# Designing a minibinder for an ESAT-6-like protein from Novacetimonas

Target sequence: MIDTTALIGVLNDYDAALLRSREAIQAAFEQLEQSWTMFATVYSGQAAEQFADMFNASVLKMRECNEAMDAIQKALQVRIEVLTRLDTAGAGI

Starting binder sequence: DDELIEKAKKIFEKAKKEFLEKFEKIIFPQFKDNKRLRKIAEKWKKRMSKLYGKGEDDFLDAIKLMKEAGFSDKEIEELINKFRRIFEQ

Predicted complex (target, then binder):
Amino acid sequence: MIDTTALIGVLNDYDAALLRSREAIQAAFEQLEQSWTMFATVYSGQAAEQFADMFNASVLKMRECNEAMDAIQKALQVRIEVLTRLDTAGAGI
Amino acid sequence: DDELIEKAKKIFEKAKKEFLEKFEKIIFPQFKDNKRLRKIAEKWKKRMSKLYGKGEDDFLDAIKLMKEAGFSDKEIEELINKFRRIFEQ
């Protein structure tokens, strides 16, 4: 990619895709939490506790990944804004 | 560069592999005699596997964009190490 205008377009597409991905991940976690809550009211014991521990650990890791991806998105937005200003001044590439 | 891309792939693929191994060896056998619990657990496995895959794709796209936007290899490697630490907790 060597054109700032093209880079801005790719970033906009990425932002839209990332937003949809974050919403899908959040919805999947809410659905899993709802299923777990219903399950836990009926089932207890060591197997249920091991499943809960694995589920909770996975959710925390994916939530941290989502937070990290949000920070990357914001850093990209800032950098592309700078590149846009430089391209307006004739800097490009 | 290709080295940073491969490093990032290994992080997510390792995390996905470890999740699937724990599921198959520890979780699934405990529910094999209960069809309803097995179906719920299988659905959770599928959804988590999809989330690992989507996360990997998004991260690799971000790395490519960061390179095109002029981020240094050092800045990108720092973010890769941040993700590695998340999964190694």

Every structure and binding outcome described here is a computational prediction, not a measurement.

1. Would the starting binder bind better or worse after Asp58Gln? Prediction: better. In the binder's second helix, Asp58 lies against target Leu18 and hydrogen-bonds to Ser21 and, through its own backbone, to Tyr14. Gln58 keeps the Ser21 bond, bonds to the backbone of Ala17 and reaches Met69. A longer, uncharged side chain probably suits this partly nonpolar patch. This candidate becomes the reference, the design that new mutations are added to and compared with.

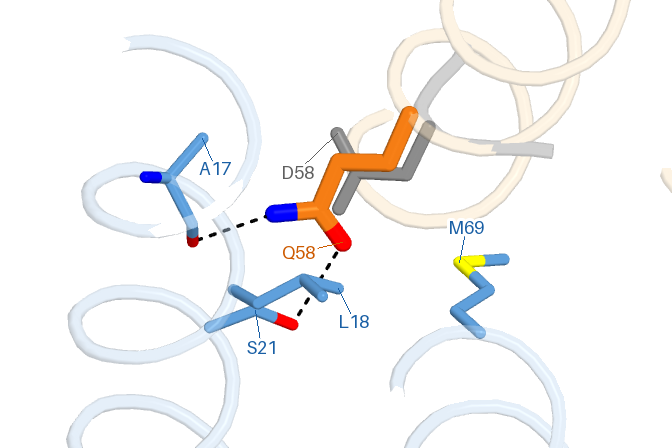
Asp58Gln near target Ala17, Leu18, Ser21 and Met69, with the old side chain gray, the new one orange and target residues blue. In every panel, a dashed line is a polar contact in that particular model; the text follows the consensus of the predictions, so the two can differ.

2. Could Glu68Asn give the binder a tighter hold on the target? Prediction: no, a looser hold. Near the end of the second helix, Glu68 only grazes target Ile2 and Leu7, and Asn68 is similarly distant from Leu7, Leu11 and Tyr14. Such faint contacts do not explain the decline. The reference keeps Glu68.

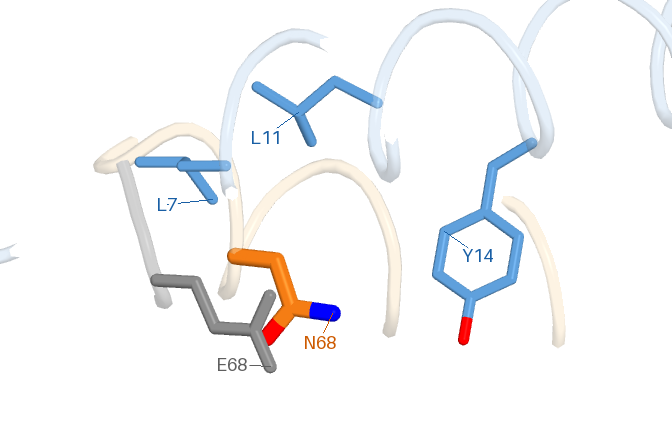
Glu68Asn with target Leu7, Leu11 and Tyr14.

3. Is Met48Phe/Glu68Lys/Lys74Glu likely to harm binding? Prediction: no, likely neutral. In the second helix, Met48 touches target Ser58, while Phe48 also reaches Phe55 and Val59. Lys68 rests against target Leu7, and position 74, in the third helix, has no lasting target contact in either form. The added contacts bring no net benefit, and the reference stays.

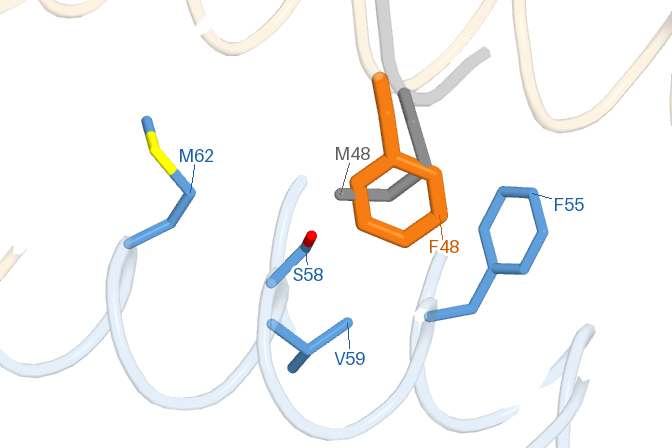
Met48Phe with target Phe55, Ser58, Val59 and Met62.

4. Would Tyr52Glu/Phe71Leu/Gln89Val hurt the binder's grip? Prediction: yes, it would weaken greatly. In the reference, second-helix Tyr52 covers target Met62, loop residue Phe71 lies against Ala75, Leu76 and Arg79, and terminal Gln89 hydrogen-bonds to Lys61 and Glu64. The candidate cannot be placed reliably on the target. Losing aromatic rings and a polar side chain together is a plausible cause, but no single mutation can be blamed. None is kept.

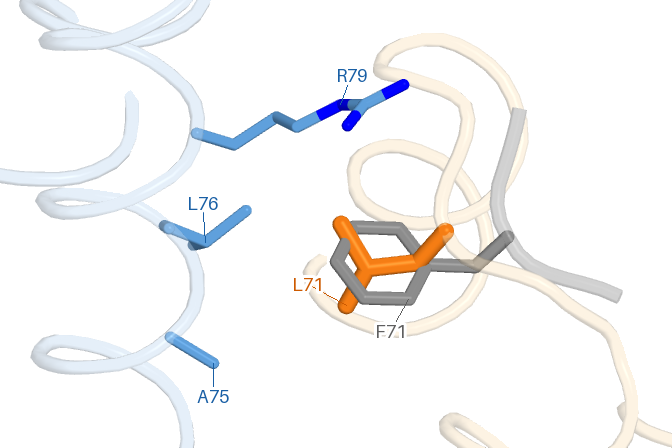
Phe71Leu with target Ala75, Leu76 and Arg79.

5. Does Ala69Glu hurt or help binding? Prediction: it hurts badly. Ala69 ends the binder's second helix, where its backbone hydrogen-bonds to target Arg79. With glutamate, the model finds no dependable binding position. A nearby arginine might seem to invite an acid, but the surroundings include target Leu76 and Ile80, and a larger, charged group may fit poorly among them. Ala69 stays.

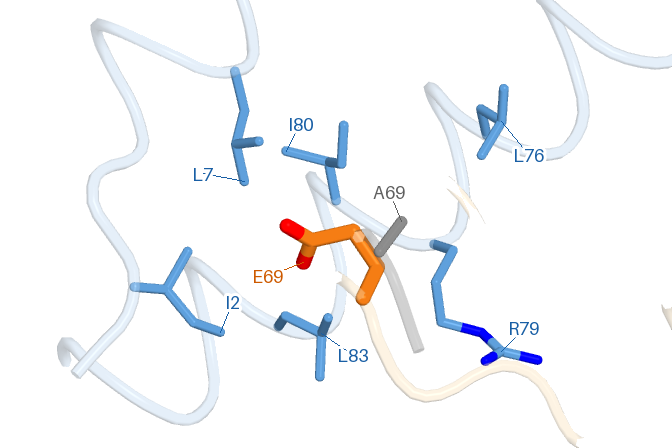
Ala69Glu with target Ile2, Leu7, Leu76, Arg79, Ile80 and Leu83.

6. Would the binder bind better or worse after Leu60Val/Met66Ala/Ala69Met? Prediction: much worse. All three lie in the second helix, and position 60 makes no lasting target contact. Met66 sits against target Ile72 and Leu76, whereas Ala66 merely brushes Leu76. Met69 reaches target Leu11, Leu76 and Arg79, but the backbone bond to Arg79 is gone. Lost packing at 66 or crowding at 69 could each be responsible. The reference is unchanged.

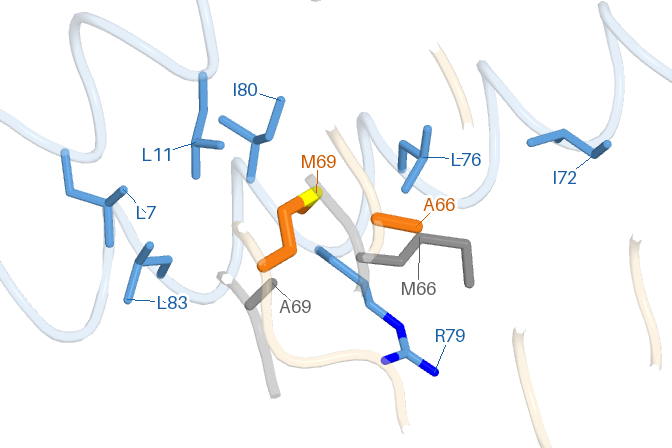
Ala69Met and Met66Ala with target Leu7, Leu11, Ile72, Leu76, Arg79, Ile80 and Leu83.

7. Could Asn34Tyr/Phe59Ile tighten the binder's hold? Prediction: no, the hold stays similar. In the loop before the second helix, Asn34 skims target Val42, while Tyr34 settles against Tyr43. Within that helix, Phe59 contacts target Met69, while the smaller Ile59 hardly reaches Met69 or Ile72. The gain and loss may cancel, or both may be minor. Neither mutation is kept.

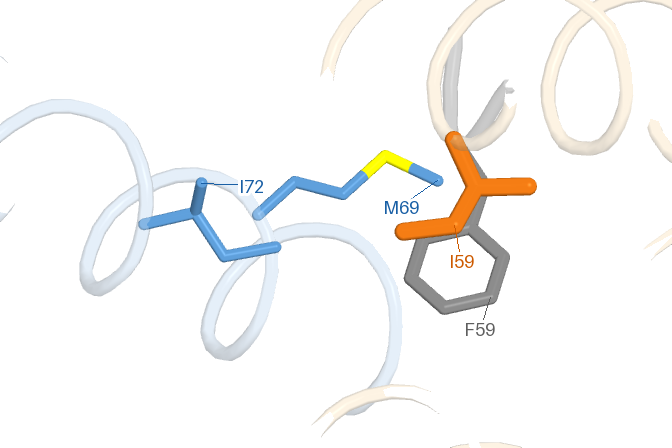
Phe59Ile with target Met69 and Ile72.

8. Is Ala41Ile/Arg47Ile/Phe59Leu likely to be harmful to binding? Prediction: no, likely beneficial. Along the second helix, Ile41 reaches target Phe51, where Ala41 had no stable contact. Arg47 touched target Ala28 and hydrogen-bonded to Gln31; Ile47 gives up that bond and nestles against Ala28, Phe29 and Leu32. Leu59 has only marginal contact with target Met69 and Ile72. Better coverage of hydrophobic surface is a likely explanation, though the individual effects are not separated. This candidate becomes the reference.

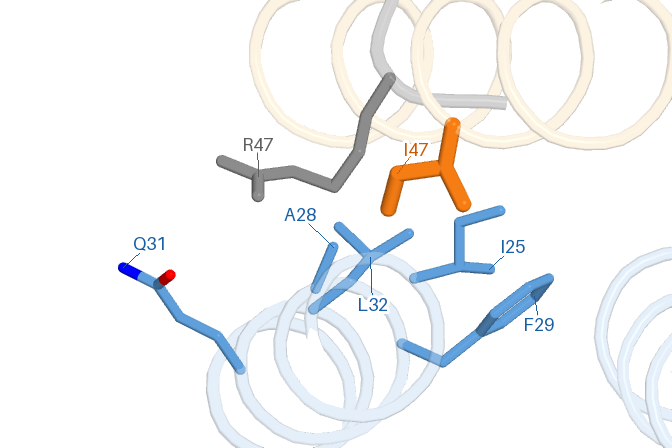
Arg47Ile with target Ile25, Ala28, Phe29, Gln31 and Leu32.

9. Would Leu37Arg/Lys43Arg/Ile47Val hurt the binder's grip? Prediction: no, binding should hold steady. In the second helix, Arg37 retains leucine's contacts with target Phe39 and Tyr43 but loses Trp36. Arg43 keeps lysine's contact with target Leu32 and adds a hydrogen bond to Gln31. Val47 meets the same residues as Ile47, suggesting that either branched side chain can serve here. The reference stays.

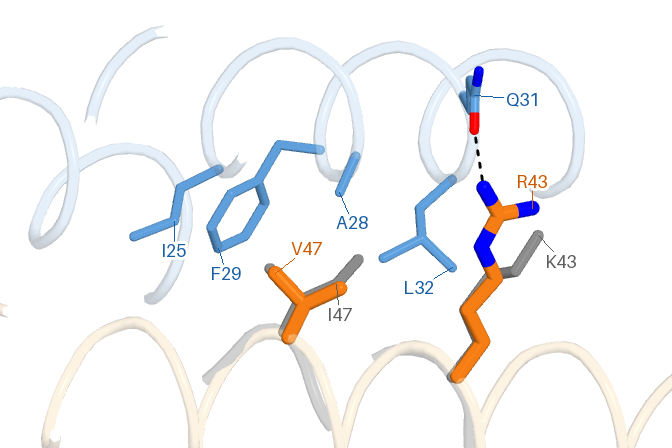
Ile47Val and Lys43Arg with target Ile25, Ala28, Phe29, Gln31 and Leu32.

10. Does Asp61Asn hurt or help binding? Prediction: neither. Asp61, in the second helix, leans on target Tyr14, and the similarly sized Asn61 touches it more faintly. The negative charge seems to contribute little in this design. Asp61 is retained.

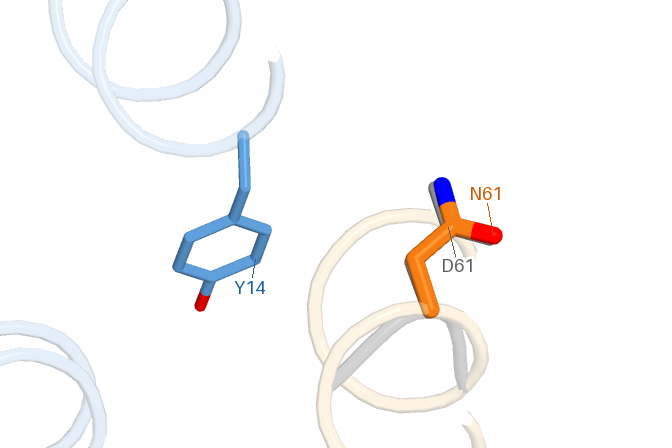
Asp61Asn with target Tyr14.

11. Would the binder bind better or worse after Phe31Trp/Leu37Glu/Glu75Gln? Prediction: worse. At the end of the first helix, Trp31 keeps target Tyr43 and Ala47 and gains Phe39 and Ala48, but loses Phe51. Glu37 hydrogen-bonds to target Tyr43 while giving up Trp36 and Phe39. In the third helix, Gln75 loses the salt bridge that Glu75 made with target Arg79, and binder Gly70 also loses its backbone bond to that arginine. Any of these losses might matter. The candidate is dropped.

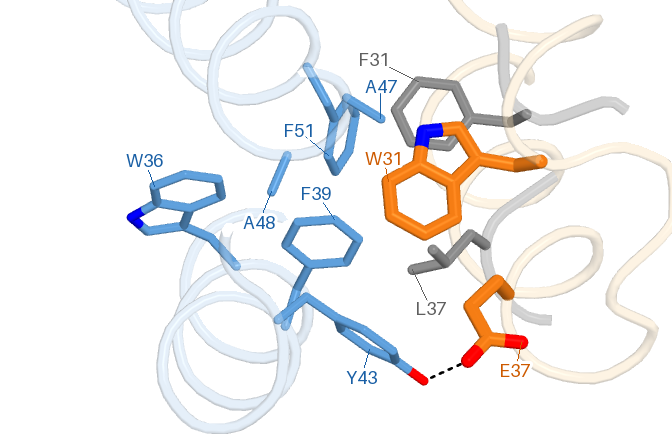
Phe31Trp and Leu37Glu with target Trp36, Phe39, Tyr43, Ala47, Ala48 and Phe51.

12. Could Ile27His/Leu37Ile/Phe71Ile give the binder a tighter hold? Prediction: no, a looser one. First-helix Ile27 rests on target Gln50 and Met54, whereas the more polar His27 only skims Tyr43 and Ala47. Ile37 loses target Trp36 and Tyr43, and Ile71 loses Ala75. Nearby, binder Gln30 no longer bonds to target Gln50. Poorer packing at several sites probably contributes, and the reference stands.

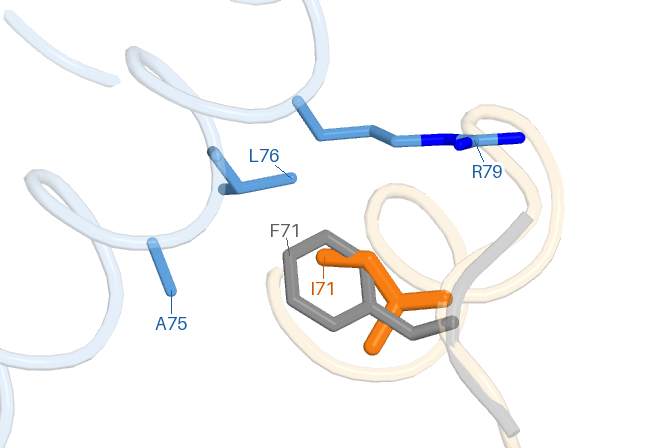
Phe71Ile with target Ala75, Leu76 and Arg79.

13. Is Gln30Leu likely to harm binding? Prediction: yes, likely harmful. Gln30, late in the first helix, touches target Ala47 and hydrogen-bonds to Gln50. Leucine touches both but cannot make the bond. The binder shifts, and its distant Gln58 loses the bond to target Ser21. The amide at 30 may therefore help position the whole binder. Gln30 stays.

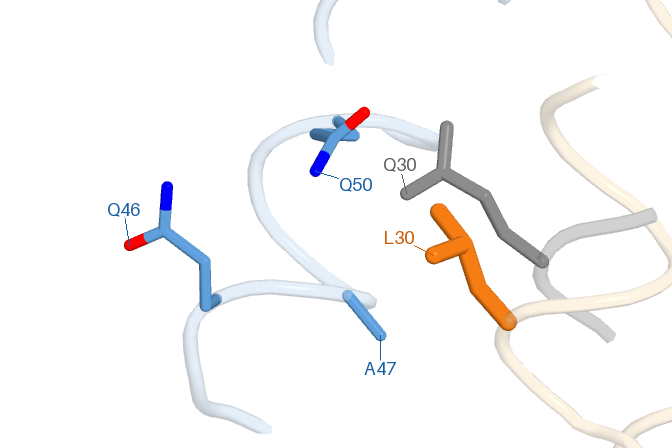
Gln30Leu with target Gln46, Ala47 and Gln50.

14. Would Met48Phe alone hurt the binder's grip? Prediction: yes, it would weaken binding. In this reference, Met48 meets target Phe29 and Ser58. Phe48 trades Phe29 for Phe55 and Val59, while binder Trp44 loses target Met54 and binder Ile47 loses Ala28. The rigid ring may disturb neighboring packing that flexible methionine allows, although it came at no net cost among the mutations of candidate 3. Met48 is kept.

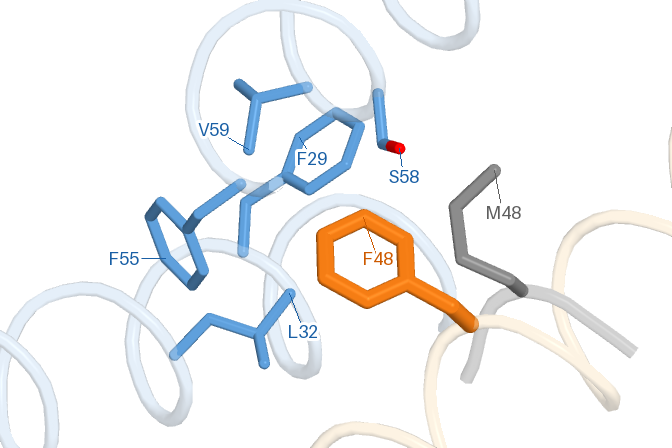
Met48Phe with target Phe29, Leu32, Phe55, Ser58 and Val59.

15. Does Glu68Lys alone hurt or help binding? Prediction: it hurts. Lysine makes firmer contact with target Leu7 than glutamate does, but binder Gln58 loses its bond to target Ser21. With asparagine also unfavorable, the acid may be preferred here, although the local contacts do not show why, and candidate 3 tolerated lysine in a different combination. Glu68 remains.

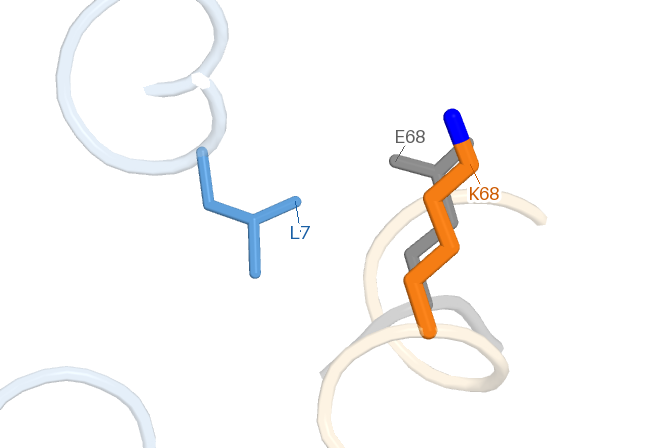
Glu68Lys with target Leu7.

16. Would the binder bind better or worse after Ile27Val/Arg36Glu/Leu59Asn? Prediction: far worse. In the reference, Ile27 contacts target Gln50 and Met54, second-helix Arg36 lies along Phe39, and Leu59 grazes Met69 and Ile72. The candidate has no trustworthy placement, so its contacts are unknown. A shorter side chain, a reversed charge and a polar group beside hydrophobic residues are all possible causes. None is carried forward.

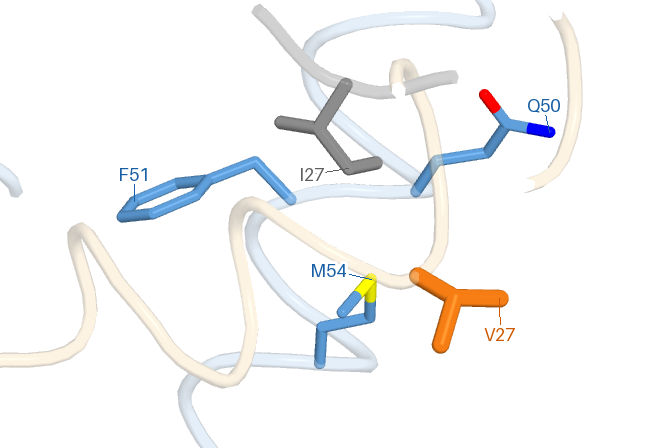
Ile27Val, laid onto the earlier design's pose, with target Gln50, Phe51 and Met54.

17. Could Leu37Glu/Trp44Ile give the binder a tighter hold? Prediction: yes, a tighter hold. Trp44, in the second helix, spans target Leu32, Phe51, Met54 and Phe55 and hydrogen-bonds to Ser58. The smaller Ile44 keeps Phe51 and Phe55 and reaches Ser35 and Trp36. Glu37 exchanges target Trp36, Phe39 and Tyr43 for Val42. The binder shifts, bringing its first-helix Phe12, Phe19 and Phe23 onto target Met62, Ser58 and Phe51, respectively. Removing the bulky ring may permit this new seating, but neither mutation is tested alone. This candidate becomes the reference.

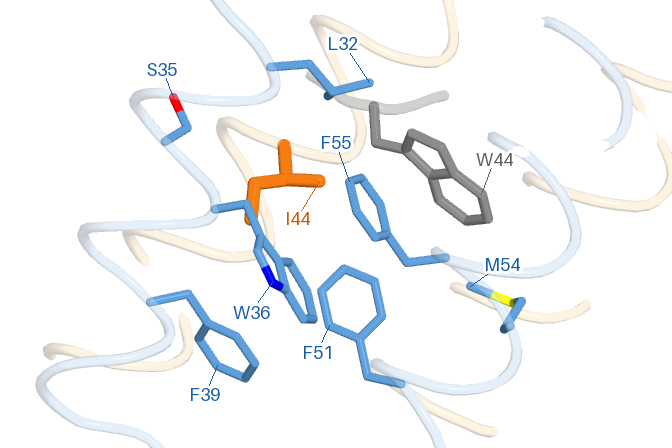
Trp44Ile with target Leu32, Ser35, Trp36, Phe39, Phe51, Met54 and Phe55.

18. Is Lys35Gly/Ile44Val/Met48Phe likely to be harmful to binding? Prediction: yes, likely harmful. Position 35, early in the second helix, stays clear of the target, though glycine can destabilize a helix. Val44 keeps target Phe51 and Phe55 but loses Ser35 and Trp36. Phe48 exchanges target Leu32 for Val59, and binder Phe12 leaves target Met62. The pair at 44 and 48 may fit this surface less well. The reference stays.

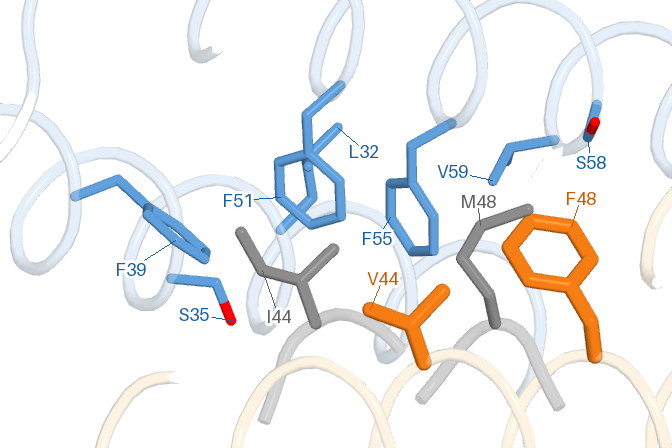
Ile44Val and Met48Phe with target Leu32, Ser35, Phe39, Phe51, Phe55, Ser58 and Val59.

19. Would Ala15Gly/Ile44Val/Met48Phe hurt the binder's grip? Prediction: yes, it would weaken it. Position 15, in the first helix, has no lasting target contact. Val44 again misses target Ser35 and Trp36. Phe48 keeps methionine's contacts and adds target Val59 and Met62, but binder Phe12 again loses Met62. The repeat points toward the shared mutations, although each candidate also carries a helical glycine. These mutations are not kept.

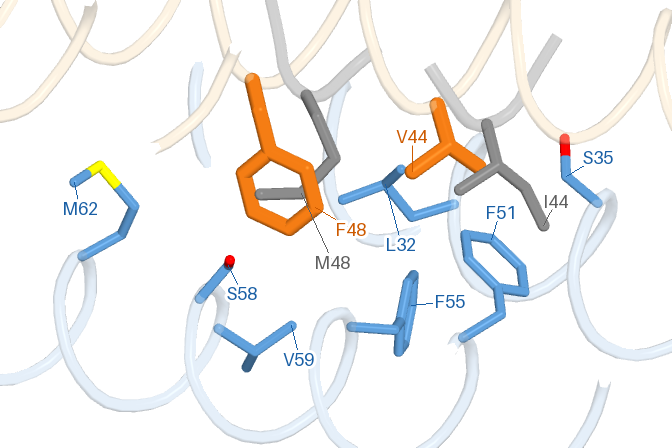
Ile44Val and Met48Phe with target Leu32, Ser35, Phe51, Phe55, Ser58, Val59 and Met62.

The best design overall is candidate 17, carrying Leu37Glu/Ala41Ile/Trp44Ile/Arg47Ile/Asp58Gln/Phe59Leu. It is predicted to bind far better than the starting binder, with a confidently modelled interface.

Final binder sequence: DDELIEKAKKIFEKAKKEFLEKFEKIIFPQFKDNKRERKIIEKIKKIMSKLYGKGEDQLLDAIKLMKEAGFSDKEIEELINKFRRIFEQ

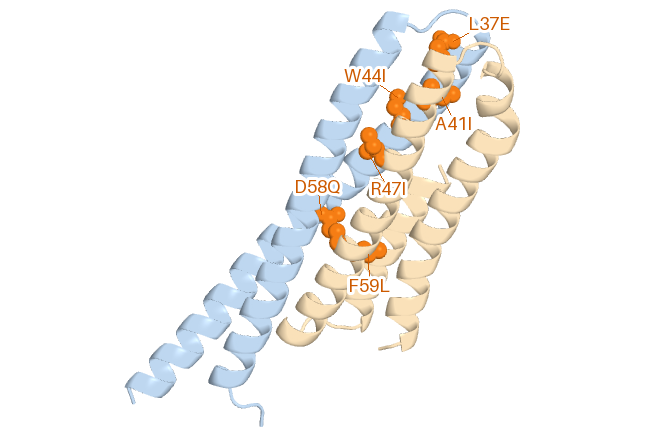
The whole final complex, with the target pale blue, the binder pale orange and side chains that differ from the start as orange spheres.

For this target, the predictions favor broad hydrophobic coverage with carefully sized side chains. Binder Phe19, Phe23, Ile27 and Phe31 cover the region around target Phe51 and Met54. Medium-sized aliphatic residues at binder positions 41, 44, 47 and 48 line the surface formed by target Leu32, Trp36, Phe39, Phe51 and Phe55. Farther along, binder Phe12, Leu51, Tyr52 and Phe87 gather around target Met62, while Leu65, Met66 and Phe71 surround target Leu76.

The favored polar residues are binder Gln30, which bonds to target Gln50, and glutamine rather than aspartate at 58, which in the final model bonds to target Arg22. The predictions also favor keeping Glu68 and a small Ala69, whose backbone bonds to target Arg79.

They argue against leucine at binder position 30, asparagine or lysine at 68, glutamate at 69 and phenylalanine at 48. Less certainly, because the mutations came in groups, they discourage replacing Ile27 or Phe71, trimming Met66 or shortening Ile44 to valine. Extra contacts at one position are no assurance of better predicted binding, so judge each side chain by how the rest of the interface settles around it.